# Substitutions in an antibody Fv directed at a Pedobacter SH3 domain-containing protein

The target was an SH3 domain-containing protein from Pedobacter, and the sequence used may represent only one of its domains.

Target sequence: MVNKKSSSVGKGGFANDLVEPLSVVRVKEINLHSGPGLSYPVIEKLKLNQKLKRLAKKGKWARVKVSSSGTLGYCKLEGIK

Starting Fv, with heavy chain (HC) and light chain (LC) variable domains: VH: QVQLVQSGAEVKKPGSSVKVSCKASGGTFNNYFISWVRQAPGQGLEWMGWINVTVGSKNYAQKFQGRVIITADESSNTAYMELNSLKSEDTAVYYCAKPGLLYDGSSIIYDVFVLAIWGQGTMVTVSS VL: DIVLTQTPLSLPVSLGDQASISCRSSQSLLDDFGDNLLHWYLQKPGQSPKLLIYKASNRASGVPDRFSGSGSGTDFTLKISRVEAEDLGVYFCSQPLHAPGLTFGAGTKLELK

Predicted complex (target, then binder):
Amino acid sequence: MVNKKSSSVGKGGFANDLVEPLSVVRVKEINLHSGPGLSYPVIEKLKLNQKLKRLAKKGKWARVKVSSSGTLGYCKLEGIK
Amino acid sequence: QVQLVQSGAEVKKPGSSVKVSCKASGGTFNNYFISWVRQAPGQGLEWMGWINVTVGSKNYAQKFQGRVIITADESSNTAYMELNSLKSEDTAVYYCAKPGLLYDGSSIIYDVFVLAIWGQGTMVTVSS
Amino acid sequence: DIVLTQTPLSLPVSLGDQASISCRSSQSLLDDFGDNLLHWYLQKPGQSPKLLIYKASNRASGVPDRFSGSGSGTDFTLKISRVEAEDLGVYFCSQPLHAPGLTFGAGTKLELK
């Protein structure tokens, strides 16, 4: 059984990405914002099952990197799993 | 090491249109956002709009809504800005700009509204 | 709409002086993750703008440490500890908070006395 939940505390970059599970969009469509709030411009619309790297969360917002484009953005946490 | 190379200067009559190109070359792209910003002589910077080249989504500043068309050709990594119904007050240098890679002390990030890379500018002169 | 107000509009200096440039926002630029979404650009004479500081206080690659950014919320400052000739030009602050996109301050021209 490959240990997929092993984590290591490390500096940024590869080590952090290795231990973070991929998130996906769990609803038909969500907005990706340039900042963590509805007042920030929508920079992309993300579709069901689109793959994201979850970088951080605070309150109802997640900071994510879109796996296909590398775009940093923010979406509601409830829209991803 | 990504570079943005814009098309050459243009002289236009009032009422005509101009289309400025912006070709991205070199380096590795993680994102294909292009913003357009203009600067009238002796004036400040004025954002016009952006396009996400990969998905074709776009947004325009209200001032230019109805006159500006921003498009892109992903296969050639080229964005275009077309401004219609030109007036003398549209005389300006037009820049394309894009985000670049940033280091936040722990990881590399790509923030679309931090304009790290700018084209050389394209002078558009509108005169009768 | 968010308004960015830069002061002064013109800042005459001698080489070696400390310089301080202000950008004031009509609305807070502090986001829920603790980042201030305020960026600084330098446009040297005859050149395109160049990124100097992002998120209020982070120097872009290649920017000398004599440049520092500070502030939070609505009040932001760019400081140059010892002005050099290559620092002359127009400094713009910018923010991405207001739809539909970016806004810029009017600029502060750093010029020799």

The site combined a loop region, including S34, P36, Y40 and P41, with strands bearing I43, L55 to K58, W61 to K65, and G70 to Y74. Initially, HC CDR-H3 lay against I43 and L72, while LC CDR-L1 met P36, R63 and their surroundings. All structures and binding effects described here were computed, and none was measured.

Binder residues are prefixed HC or LC, and unprefixed residues belong to the target. Numbering is sequential along each chain and follows no antibody scheme. Each variant was built on and compared with the baseline, the best design up to that point.

## LC D35N

The LC D35N variant showed a loss of predicted affinity. LC D35, in CDR-L1, had formed a salt bridge with R63, and with asparagine the complex could not be modelled reliably. The amide keeps nearly the same shape but is neutral, suggesting that the negative charge mattered. The starting design remained the baseline.

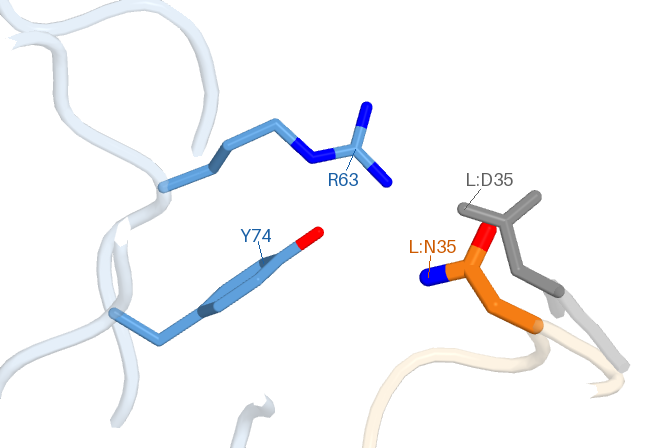
LC D35N is overlaid on the earlier pose beside R63 and Y74, with the old side chain gray, the new one orange and target residues blue. Here and below, any dashes link polar atoms that lie close in one sampled model; only those that persist from model to model count as bonds in the text.

## HC N31E and LC L37M

The variant with HC N31E and LC L37M was predicted to lose much of its affinity. HC N31 had hydrogen-bonded to T71, while LC L37 only grazed Y40. No dependable pose emerged. The longer, charged glutamate may have fitted poorly beside T71, but the two effects could not be separated, and both substitutions were discarded.

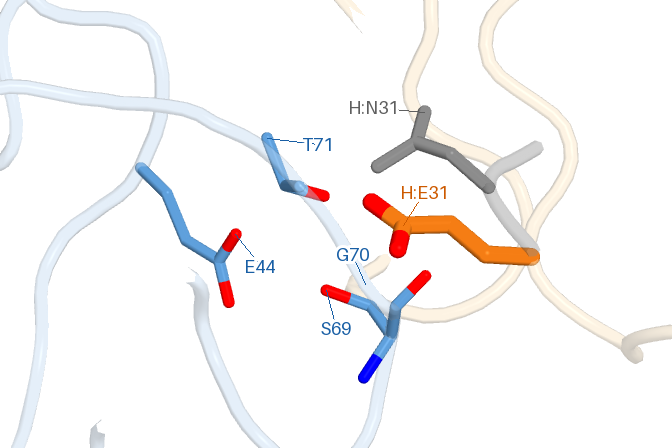
HC N31E is overlaid on the earlier pose near E44, S69, G70 and T71.

## HC V112Y

With HC V112Y, modelled binding was far weaker than that of the baseline. This CDR-H3 valine had rested against I43, a compact pairing of aliphatic groups. The tyrosine variant could not be placed with confidence, probably because the ring needed more room than the position offered. Valine was retained.

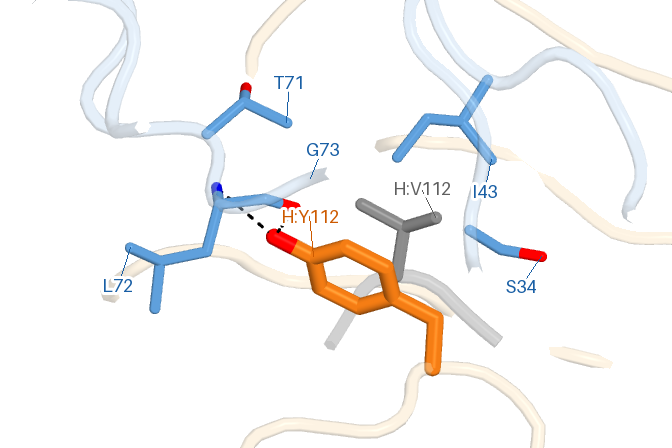
HC V112Y is shown with S34, I43, T71 and L72.

## HC Y110S and LC A99L

Swapping in HC Y110S and LC A99L left an Fv predicted to bind about equally well. HC Y110 had hydrogen-bonded to L72 backbone to backbone, an interaction that needs no particular side chain. Serine preserved it and added another to G70. LC L99 settled against S39 and P41, which alanine had scarcely reached.

The pose shifted, giving HC W50 contact with P41, HC N52 a hydrogen bond to the I43 backbone and LC D32 contact with K58, while HC F113 left I43. With no net benefit, the baseline stood.

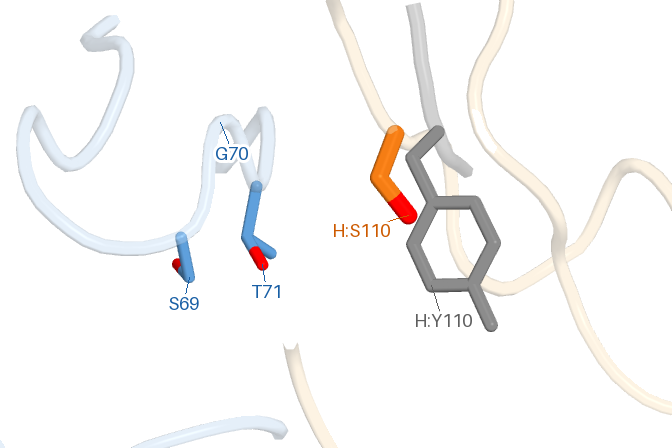
HC Y110S is shown beside S69, G70 and T71.

## HC N30S, LC L30G and LC P96D

When HC N30S, LC L30G and LC P96D were examined together, predicted binding was greatly diminished. HC N30 had brushed S69, LC P96 had brushed S34 and P41, and LC L30 had no consistent partner. These faint contacts did not explain why the pose became uncertain. Introducing glycine and removing proline might have loosened the LC loops. None of the substitutions was kept.

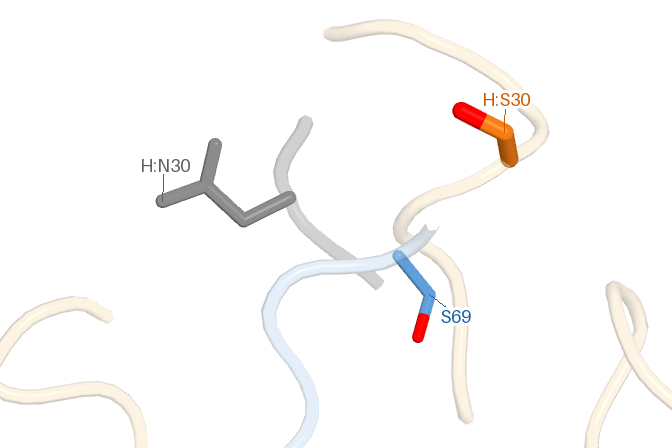
HC N30S is overlaid on the earlier pose next to S69.

## HC Y110F, LC L97F and LC G101T

The binder was changed by HC Y110F, LC L97F and LC G101T, with essentially no net effect on computed binding. HC F110 kept the backbone bond to L72, added one to G70 and leaned on T71. In CDR-L3, LC F97 gave up the leucine's contact with Y40, and LC T101 lost the glycine's slight contact with P41.

In the shifted pose, HC W50 moved from I43 to P41, HC F113 left I43, HC N52 bonded to the I43 backbone and LC D32 reached K58. Gains and losses apparently cancelled, and the baseline was unchanged.

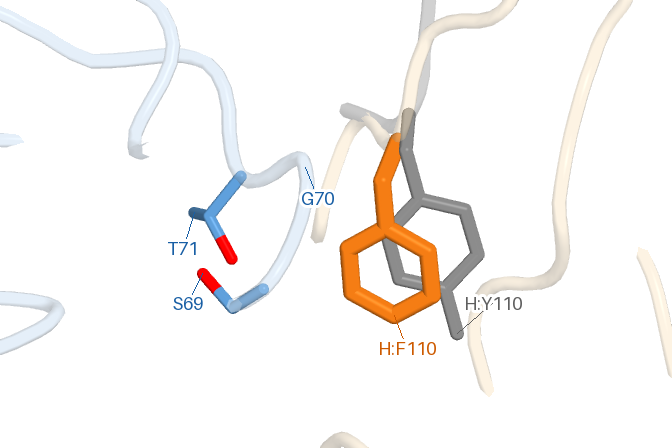
HC Y110F is shown with S69, G70 and T71.

## LC F33E

The LC F33E variant suffered a large drop in predicted affinity. The phenylalanine had nestled among P36, A56, K57, K58, W61, A62, R63 and Y74, and glutamate yielded no trustworthy pose. Although several of these residues are basic, their methylene groups also offer nonpolar surface. The pocket therefore seemed to favor a ring over a complementary charge, and phenylalanine stayed.

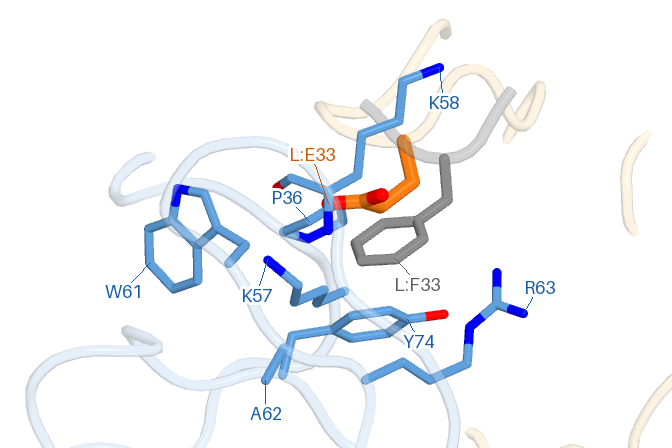
LC F33E is overlaid on the earlier pose among P36, K58, W61, R63 and Y74.

## HC S57V, LC F33L and LC P96M

The variant carrying HC S57V, LC F33L and LC P96M was expected to lose affinity severely. HC S57 had lain at the edge of I43, and LC P96 at the edge of S34 and P41. The resulting complex was poorly defined. Leucine's smaller, nonplanar side chain may have underfilled the pocket around LC F33, although the other substitutions could have contributed. The set was discarded.

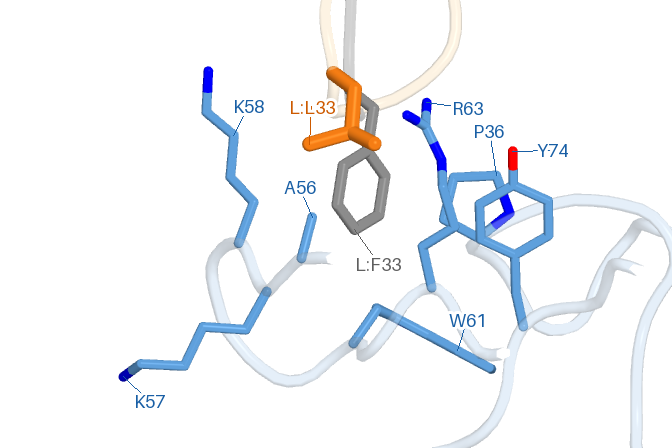
LC F33L is overlaid on the earlier pose among P36, K58, W61, R63 and Y74.

## HC I108A and LC H98R

With HC I108A and LC H98R, modelled binding was stronger than that of the baseline. HC I108 had hardly reached K65, whereas alanine hydrogen-bonded to it through the backbone. LC H98 had only skimmed P41, whereas the longer arginine hydrogen-bonded to S39. HC N52 also gained a bond to the I43 backbone.

Reduced bulk may have let CDR-H3 approach more closely, but neither substitution could be credited alone. The pair was carried forward as the new baseline.

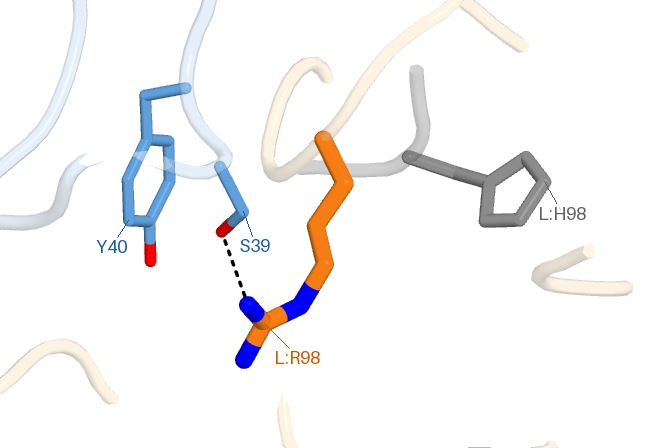
LC H98R is shown beside S39 and Y40, with the old binder overlaid on the new pose.

## LC L37F

Swapping in LC L37F made the Fv a stronger predicted binder. In the baseline, this CDR-L1 leucine had no persistent target contact. Phenylalanine reached G35, Y40 and Y74, and HC D104 gained a salt bridge to R63. The broad ring probably filled space beside the target tyrosines that leucine had left open. This substitution, whose effect was seen in isolation, joined the baseline.

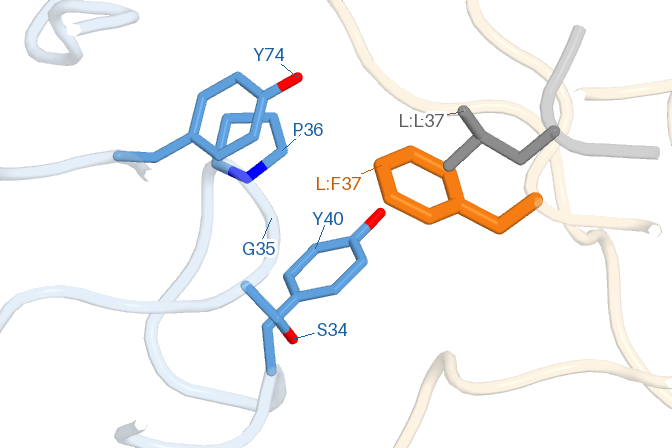
LC L37F is shown with G35, P36, Y40 and Y74.

## HC A108F and LC D35G

When HC A108F and LC D35G were examined, computed binding was sharply reduced. HC F108 retained the backbone bond to K65, but LC G35 lost the salt bridge to R63. The pose shifted, breaking the HC D104 bridge as well and separating HC I109 from K65. HC W50 exchanged I43 for P41.

New contacts from HC Y110 to T71 and LC D31 to Y74 did not compensate. The result agreed with a need for charge at LC position 35, although the added HC bulk may also have mattered. Neither substitution was adopted.

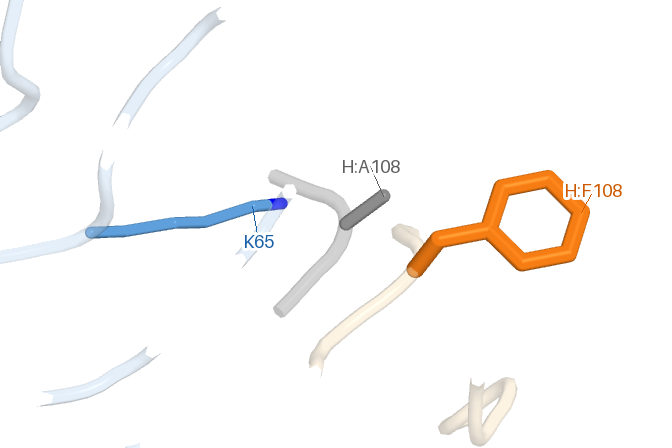
HC A108F is shown beside K65, with the old binder overlaid on the new pose.

## LC F33I

The binder was changed by LC F33I alone, and severe impairment of binding was predicted. The ring's contacts with P36, W61, Y74 and their neighbors gave way to an unresolved pose. Because isoleucine is also nonpolar, hydrophobicity appeared insufficient, and the pocket probably required the size and flatness of phenylalanine. The baseline was kept.

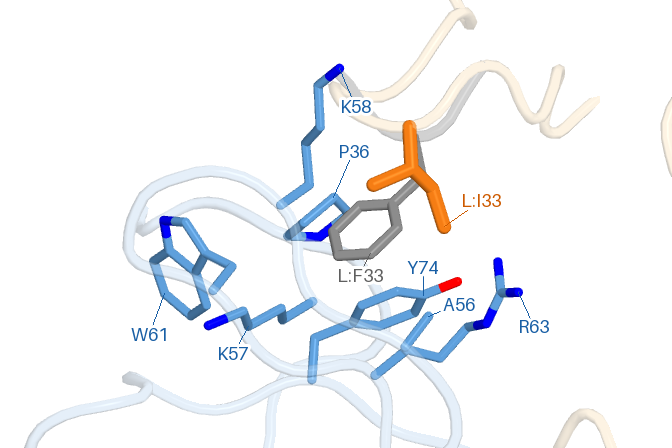
LC F33I is overlaid on the earlier pose among P36, K58, W61, R63 and Y74.

## HC Y110N and HC F113Y

The variant combining HC Y110N and HC F113Y showed a steep fall in predicted affinity. HC N110 kept the backbone bonds to G70 and L72, and traded packing against G70 for packing and a hydrogen bond with T71. HC Y113 added a hydrogen bond to S34 but lost the phenylalanine's contact with P41.

As the pose shifted, HC W50 reached P41, but HC D104 parted from R63, LC D31 from P36 and LC F33 from W61. The new polar bonds may have come at the expense of overall fit. Both substitutions were dropped.

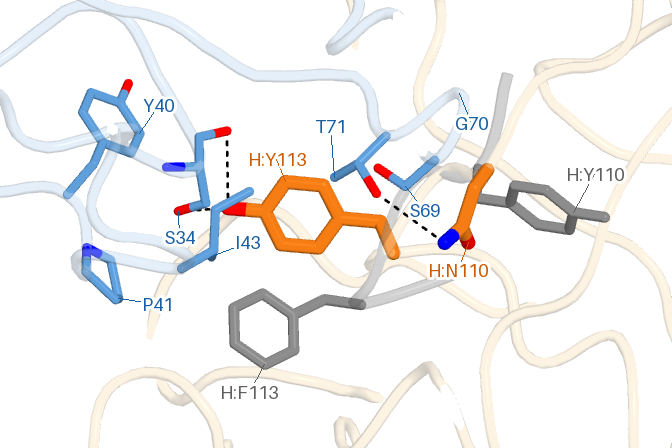
HC Y110N and HC F113Y are shown with S34, P41, I43, G70 and T71.

## HC A116G, LC L97M and LC L102I

The variant with HC A116G, LC L97M and LC L102I was predicted to gain affinity. LC M97 lay against Y40, as leucine had, while HC position 116 and LC position 102 had no lasting target contact before or after. LC R98 even lost its hydrogen bond to S39.

The contacts thus did not explain the gain. Flexible methionine may have fitted the tyrosine better, or the other substitutions may have adjusted the loops. All three entered the baseline.

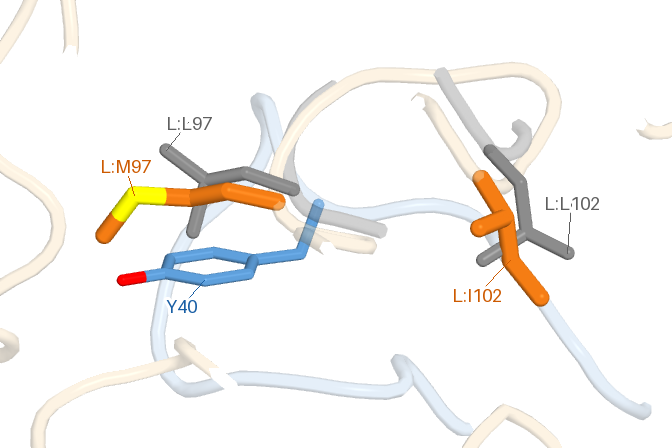
LC L97M and LC L102I are shown with Y40.

## HC Y32W, HC D104P and LC P100M

With HC Y32W, HC D104P and LC P100M, modelled binding was much weaker than that of the baseline. Proline removed both the HC D104 salt bridge to R63 and its packing against L55. The other substitutions erased marginal contacts, HC Y32 with S69 and LC P100 with P41.

HC Y103 gained F14 and LC R98 gained Y40, without offsetting the loss. Removing the acid while constraining the CDR-H3 backbone was a plausible, though untested, cause. The baseline stood.

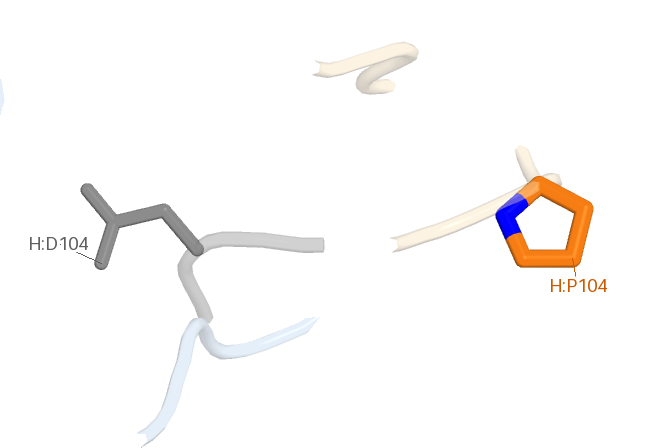
HC D104P is shown with the old binder overlaid on the new pose, with no target residue near enough to be drawn.

## LC F33Y and LC R98G

Swapping in LC F33Y and LC R98G left a far weaker predicted binder. Tyrosine stayed in the pocket but no longer contacted W61 or A62, and glycine lost the arginine's light contacts with S39 and P41. LC D32 gained K58, while HC D104 left L55, HC D111 left L72 and LC F37 left G35.

The hydroxyl may have kept the ring from seating fully, although the glycine's contribution was unknown. Neither substitution was retained.

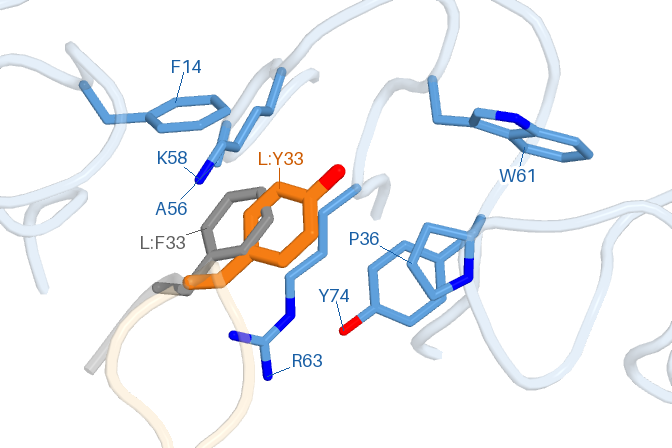
LC F33Y is shown near P36, K58, W61, R63 and Y74, with the old binder overlaid on the new pose.

## HC F33L, HC I109W and LC P100Q

When HC F33L, HC I109W and LC P100Q were examined, expected binding was heavily diminished. HC L33, in CDR-H1, kept I43 but lost T71. HC W109 kept L72 but exchanged K65 for F14, and LC Q100 lost the proline's faint contact with P41.

HC D104 also disengaged from L55 and R63, and HC D111 from L72. The large indole may have displaced CDR-H3, though it was not tested alone. The baseline was unchanged.

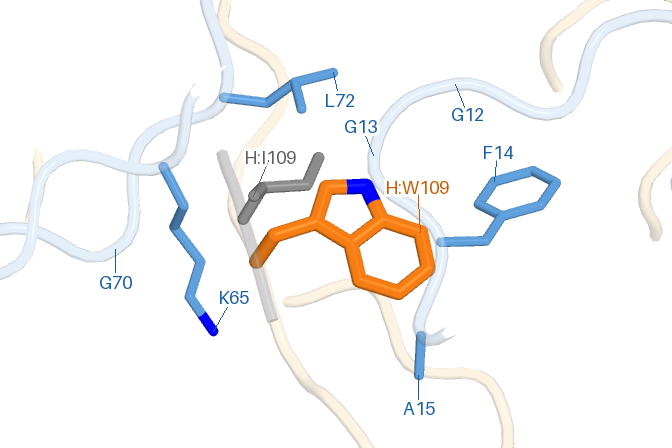
HC I109W is shown near F14, K65, G70 and L72, with the old binder overlaid on the new pose.

## HC I109N, HC Y110L and LC R98T

The binder was changed by HC I109N, HC Y110L and LC R98T, and a major impairment of binding was computed. HC N109 merely skimmed K65 and G70, where isoleucine had packed against K65 and L72. HC L110 kept the backbone bonds but lost packing against G70, and LC T98 stayed as peripheral as arginine.

Again HC D104 lost L55 and R63, and HC D111 lost L72. Together with the tryptophan variant, this suggested that HC position 109 suited a medium-sized aliphatic residue, although neither variant isolated it. The set was discarded.

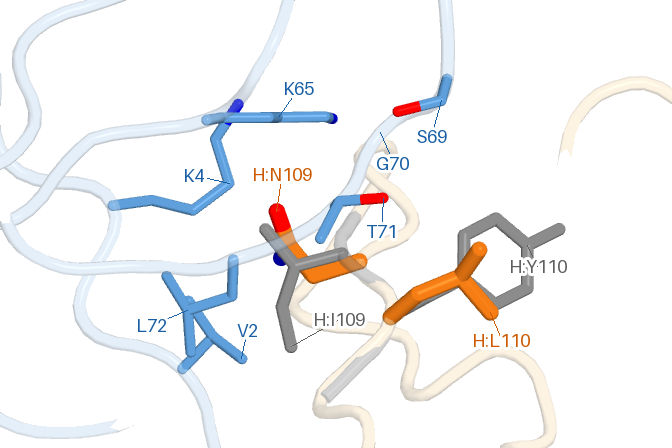
HC Y110L and HC I109N are shown with K65, G70, T71 and L72.

## The resulting design

The best design carried HC I108A and HC A116G together with LC L37F, LC L97M, LC H98R and LC L102I. Its predicted binding was far stronger than that of the starting Fv, and its interface was modelled with confidence.

Final sequence: VH: QVQLVQSGAEVKKPGSSVKVSCKASGGTFNNYFISWVRQAPGQGLEWMGWINVTVGSKNYAQKFQGRVIITADESSNTAYMELNSLKSEDTAVYYCAKPGLLYDGSSAIYDVFVLGIWGQGTMVTVSS VL: DIVLTQTPLSLPVSLGDQASISCRSSQSLLDDFGDNFLHWYLQKPGQSPKLLIYKASNRASGVPDRFSGSGSGTDFTLKISRVEAEDLGVYFCSQPMRAPGITFGAGTKLELK

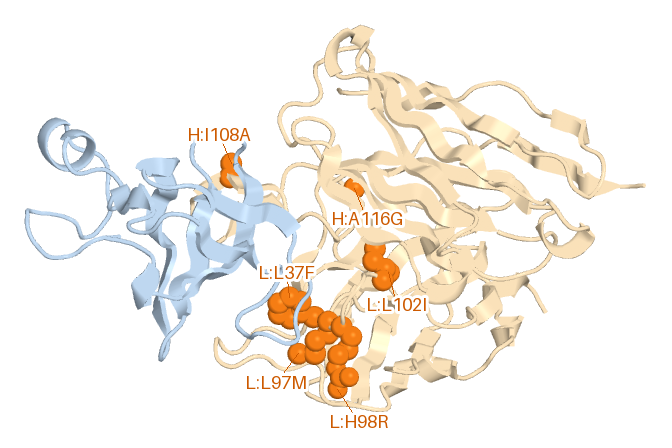
The whole final complex is shown with the target pale blue, the binder pale orange and side chains that differ from the start as orange spheres.

## What the predictions favored against this target

On the LC, the predictions favored phenylalanine at position 33, in the pocket lined by P36, K58, W61, R63 and Y74, and at position 37, against G35 and Y40. LC M97 supplied further nonpolar contact with Y40. They also favored acids on either chain facing R63, namely LC D35 and HC D104. Every variant that lost either salt bridge fared worse.

On the HC, they favored a CDR-H3 held close to the target, with backbone bonds from HC A108 to K65 and from HC Y110 to G70 and L72, and with HC S107 bonded to E20. HC I109 supplied aliphatic packing against K65 and L72, while compact HC V112 and aromatic HC F33, HC W50 and HC F113 covered I43. HC position 110 kept its backbone pairing with every side chain tried, but that pairing alone did not preserve predicted affinity.

The clearest changes to avoid were a charged or aliphatic replacement for LC F33, a neutral residue in place of LC D35, and a bulky ring at HC position 112. Combined substitutions argued more tentatively against tyrosine at LC position 33 and against bulk or polarity at HC position 109. Added hydrogen bonds brought no predicted benefit when the contacts around R63 and W61 were lost.